# Swapping residues in a minibinder against a Knr4/Smi1-like protein

The target is a Knr4/Smi1-like domain-containing protein from *Streptomyces silvensis*.

Target sequence: MTGHQDLELDIDWGVVQGQLGALLPGDFKRLCEAFGEGEFSAYLYVHSTRGGDRLDVVEELNDLRATLATMLNRERAYEPYHLFEPGRGGLIPWARAVEEGVEFFWLAGDDDPAEWPVLARKDPAEEWHSFAMGVPEFIYHMLTDADFSPFGITELFPEPSYEMY

Starting binder: MSKKQRMKKRLIKRINKLFQKVMELLEELEDSDDEEEQEFLQWMIAMIKFDLKFFINILKKISDDDDDDKELIKQFEKQLKEVEKQ

All structures and outcomes here are computed predictions, and none has been confirmed by experiment.

## I58->L

Binder I58, in helix 2, rests against target Y45 and Y165. What does its isomer leucine do there?

The variant underperforms in silico, so the starting design remains the template, the best design so far. L58 touches the same tyrosines, but contacts elsewhere drop out, including a hydrogen bond from binder D51 to the backbone of target G101. The local contacts do not explain the result.

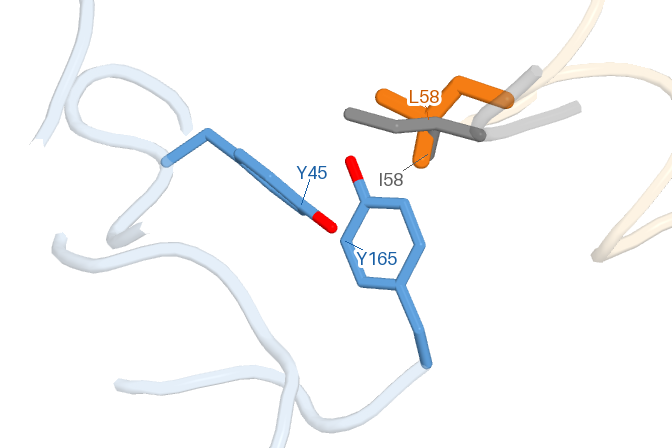
I58->L beside target Y45 and Y165, with the old side chain gray, the new one orange and target residues blue. Here and below, any dashes link polar atoms that lie close in one sampled model; the description keeps to bonds found in a majority of the models.

## Q42->D

Binder Q42, in helix 2, makes no consistent contact with the target. Does a shorter, acidic side chain matter here?

Predicted affinity increases, and D42 joins the template. It lies against target loop residue L72 and hydrogen-bonds to its backbone. A carboxylate is a good acceptor for a backbone amide, so it probably supplies a new anchor.

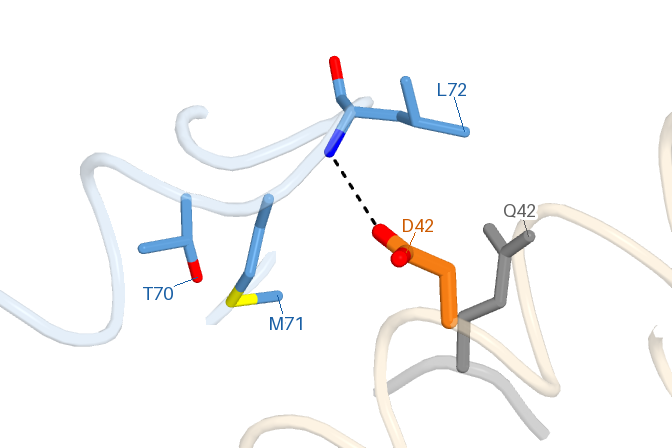
Q42->D with target T70, M71 and L72.

## I58->W

How does tryptophan fare in place of binder I58, against target Y45 and Y165?

The modelled interaction gets much weaker, and I58 stays. W58 keeps both tyrosines and also reaches target V98, while binder R10 gains a salt bridge to target E99. Added contacts need not mean a better fit: the large ring may be too bulky for this spot.

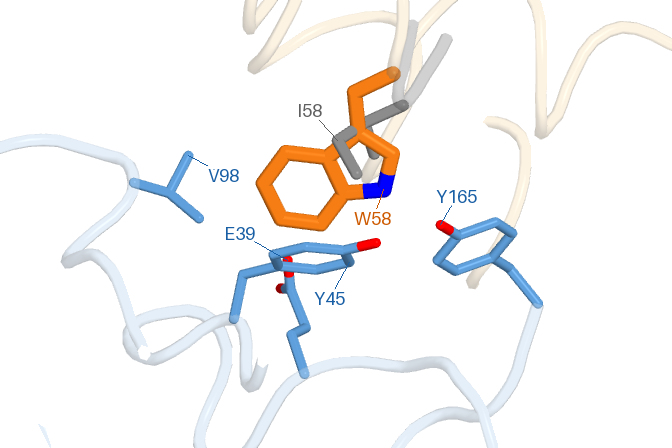
I58->W with target E39, Y45, V98 and Y165.

## L11->E

Binder L11, in helix 1, only grazes target Y45. What follows from putting a negative charge here?

The swap is computed to be highly unfavorable and is dropped. E11 sits near target E39, and the two acids likely repel. Binder M7 also loses contact with target E39, as does binder R10 with target A42.

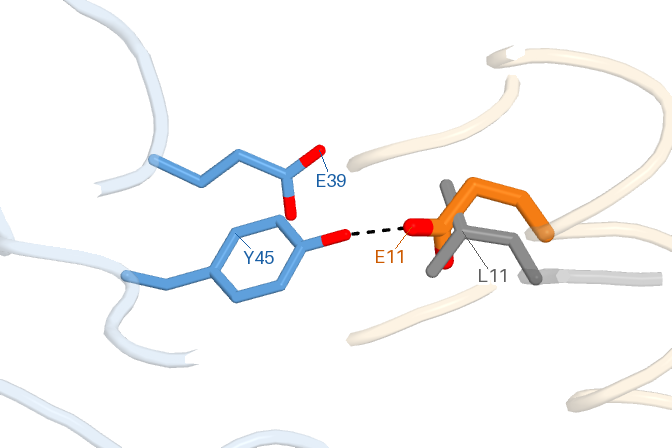
L11->E with target E39 and Y45.

## E39->G

The binder's own E39, in helix 2, hydrogen-bonds to target N73. What happens when glycine removes the side chain?

Predicted affinity is about unchanged, and the template keeps its glutamate. G39 hardly reaches N73, which suggests that the hydrogen bond contributes little.

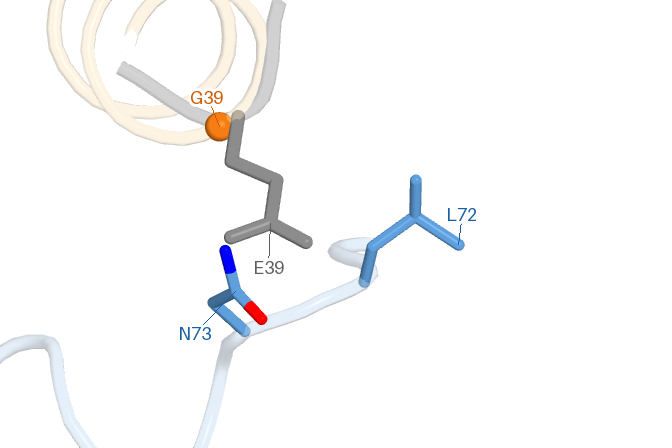
Binder E39->G with target L72 and N73.

## L11->M

Binder L11 has only its faint contact with target Y45. How does a longer, more flexible nonpolar side chain compare?

Methionine underperforms in silico and is not kept. It merely brushes target E39 and V98, and binder M7 loses its contact with that glutamate. The swap seems to disturb a neighbor without gaining a firm hold itself.

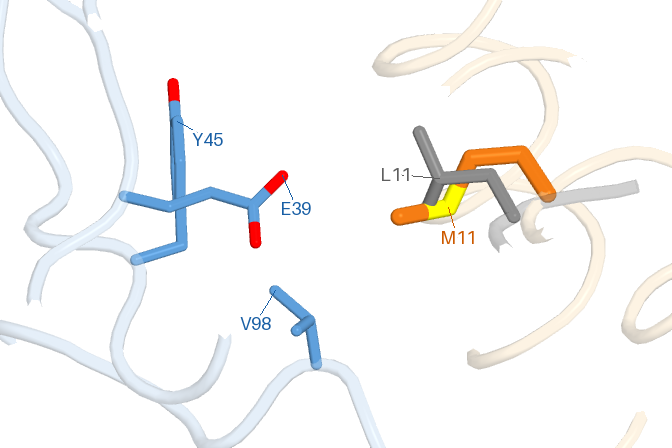
L11->M with target E39, Y45 and V98.

## M7->T

Binder M7, in helix 1, lies across target E39, E163 and Y165. What does a small, polar threonine do in its place?

Predicted affinity decreases sharply, so M7 remains. T7 hydrogen-bonds to E163 but gives up methionine's packing, and binder R10 and K61 lose touch with target A42 and Y165, respectively. Threonine is probably too short to cover this surface.

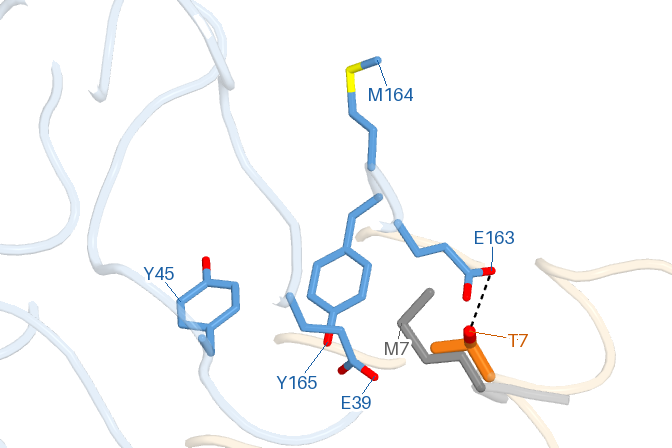
M7->T with target E39, Y45, E163, M164 and Y165.

## D51->Q

Binder D51, in helix 2, forms a salt bridge with target R96 but also sits near the like-charged target E103. Is a neutral glutamine a gain or a loss?

The variant underperforms in silico by a wide margin, and D51 stays. The prediction cannot place the binder reliably, so no new contacts can be read. The attraction to R96 plausibly outweighs any repulsion from E103.

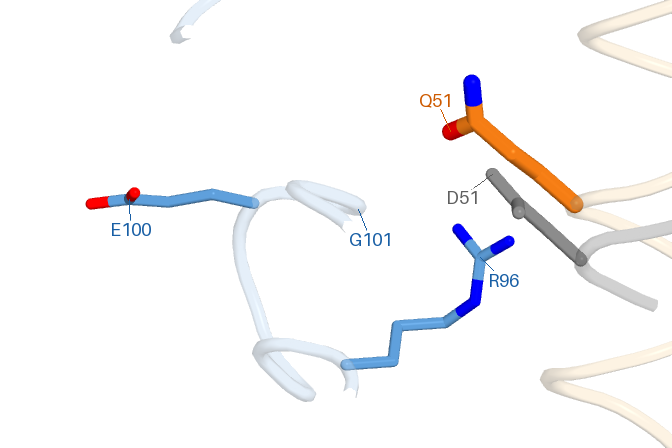
D51->Q with target R96, E100 and G101.

## L11->K

What if binder L11, still just skimming target Y45, becomes a positively charged lysine?

The modelled interaction gets stronger, and K11 enters the template. It packs against target V98 and forms a salt bridge with target E39, while binder R10 gives up its own bridge to that glutamate and its contact with target A42. The packing, the charge pair or both could be responsible.

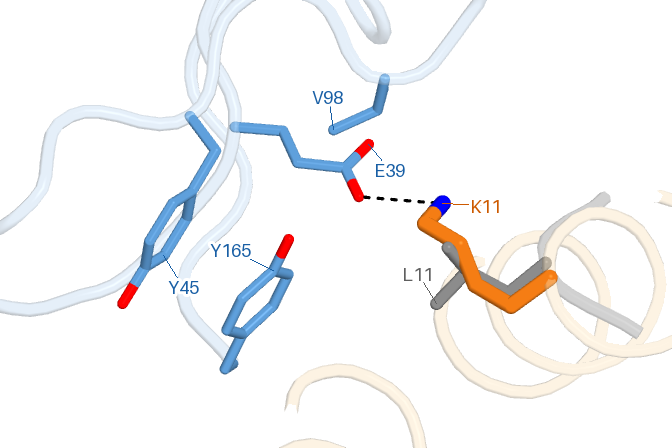
L11->K with target E39, Y45, V98 and Y165.

## F54->Q

The ring of binder F54, in helix 2, sits against target Y45 and R96. How does the site respond to a polar amide?

Predicted affinity decreases steeply, and the template retains F54. No dependable binding arrangement emerges for the variant. The ring likely offers a broad, flat surface to the tyrosine and arginine that glutamine cannot match.

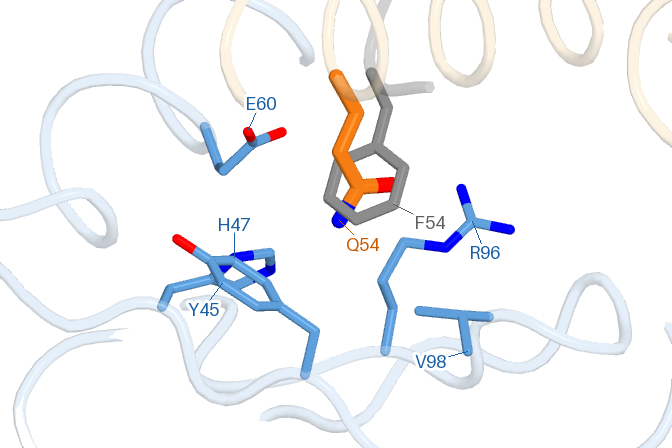
F54->Q, laid onto the template's pose, with target Y45, H47, E60, R96 and V98.

## F50->H

Binder F50, in helix 2, leans on D63, L64 and T67 of a target helix. What changes with a smaller, polar ring?

The swap is computed to be favorable and is carried forward. H50 keeps those contacts and adds a hydrogen bond to target E60. Elsewhere, binder M44 meets target P124 and binder K61 hydrogen-bonds to target Y45, though binder K53 loses its packing against D63. Histidine probably suits this partly acidic patch because it can both pack and donate a hydrogen bond.

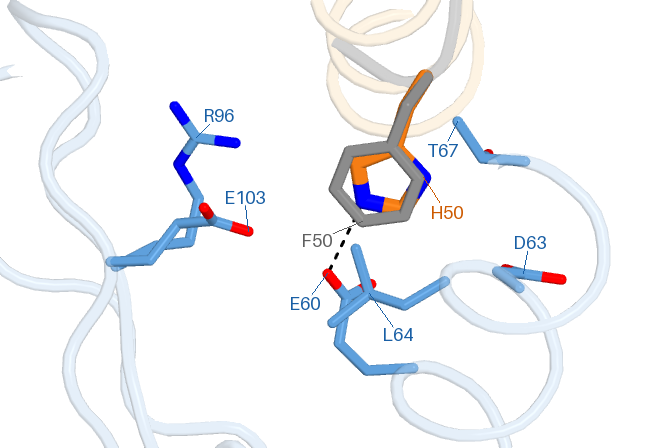
F50->H with target E60, D63, L64, T67, R96 and E103.

## D51->Y

Binder D51 still pairs with target R96. What comes of offering that arginine an aromatic ring instead?

The modelled interaction gets weaker, so the aspartate is retained. Y51 packs against target R96 and G101, but the salt bridge is gone, and binder R14, M44 and F55 lose contact with target E100, P124 and R96, respectively. The penalty is milder than glutamine's on an earlier template, perhaps because packing partly replaces the charge pair.

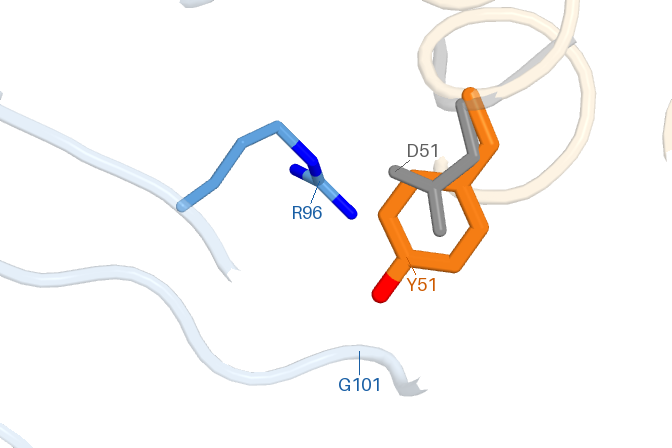
D51->Y with target R96 and G101.

## I58->L on the current template

The template now carries K11, D42 and H50, and its I58 still touches target Y45 and Y165. How does leucine fare in this setting?

The swap is computed to be roughly neutral, and I58 stays. L58 meets the same tyrosines, while binder M7 gains contact with target E39 and binder F54 with target H47. Given leucine's earlier penalty, its effect appears to depend on the rest of the interface.

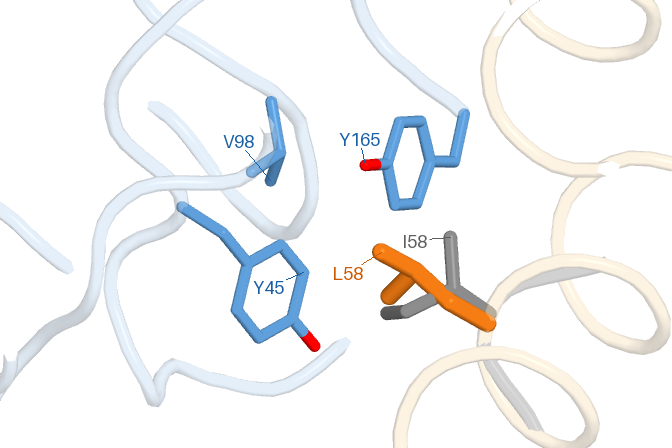
I58->L with target Y45, V98 and Y165.

## W43->M

Binder W43, in helix 2, covers target M71, R76, A77 and P124. What is the effect of a slimmer methionine?

The variant performs about the same in silico, and W43 is kept. M43 holds all those contacts except P124, and binder M7 picks up target E39. A sizable nonpolar side chain seems sufficient here.

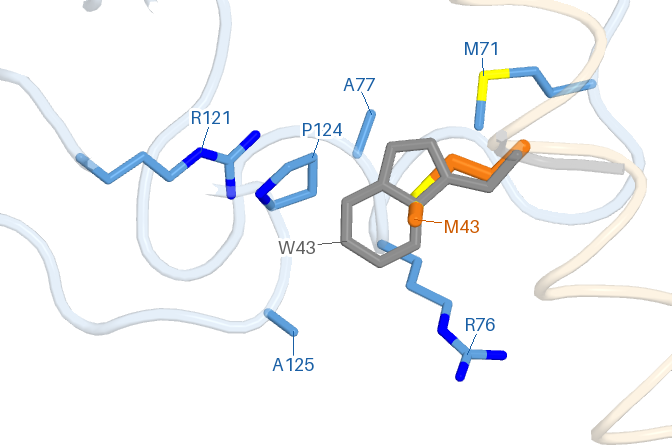
W43->M with target M71, R76, A77, R121, P124 and A125.

## K11->F

Binder K11 pairs with target E39 and rests on target V98. Where does an uncharged phenylalanine leave the design?

Predicted affinity holds about level, so K11 remains. F11 has no salt bridge but still packs against V98. That contact, shared with lysine and only faint with methionine, may matter more than the positive charge.

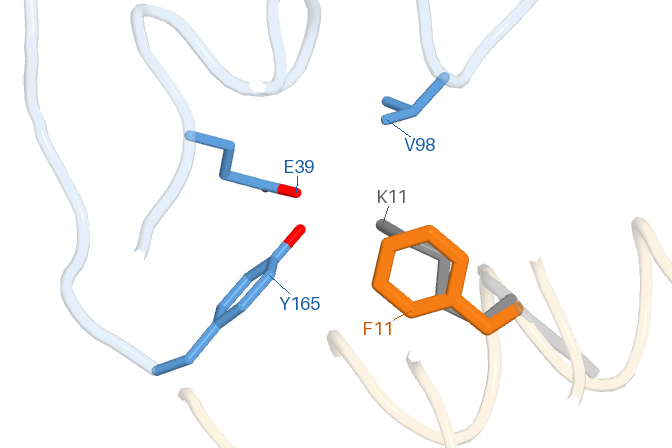
K11->F with target E39, V98 and Y165.

## The final design and what the target favors

The best design combines L11->K, Q42->D and F50->H. It far outperforms the starting binder in silico, and its interface is predicted with confidence.

Final binder: MSKKQRMKKRKIKRINKLFQKVMELLEELEDSDDEEEQEFLDWMIAMIKHDLKFFINILKKISDDDDDDKELIKQFEKQLKEVEKQ

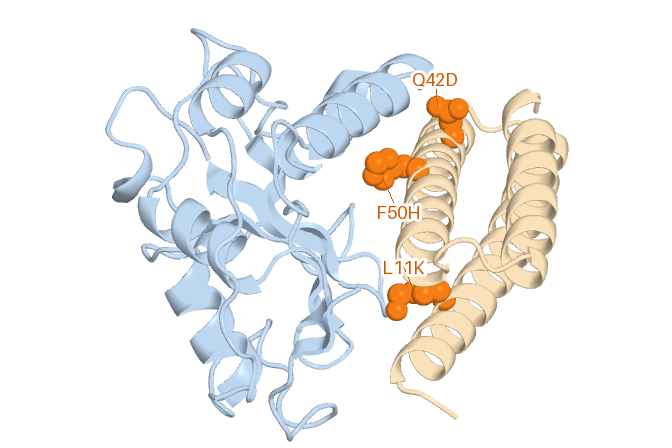
The final complex, with the target pale blue, the binder pale orange and the side chains changed from the start as orange spheres.

In the binder's helix 2, the predictions favor an acid at 51 to pair with target R96, an aromatic ring at 54 against target Y45 and R96, and a medium-sized aliphatic residue at 58 against target Y45 and Y165. They also favor histidine at 50, which hydrogen-bonds to target E60, and aspartate at 42, which reaches the backbone of target L72. Binder position 43 accepts tryptophan or methionine, and the side chain at 39 appears dispensable.

In helix 1, they favor a long nonpolar side chain at 7, over target E163 and Y165, and a residue at 11 that packs against target V98, whether lysine or phenylalanine.

The computed results argue most strongly against an acid at binder position 11, near target E39, and against threonine at 7, glutamine at 51 or 54, and tryptophan at 58. Methionine at 11 and tyrosine at 51 carry smaller predicted penalties.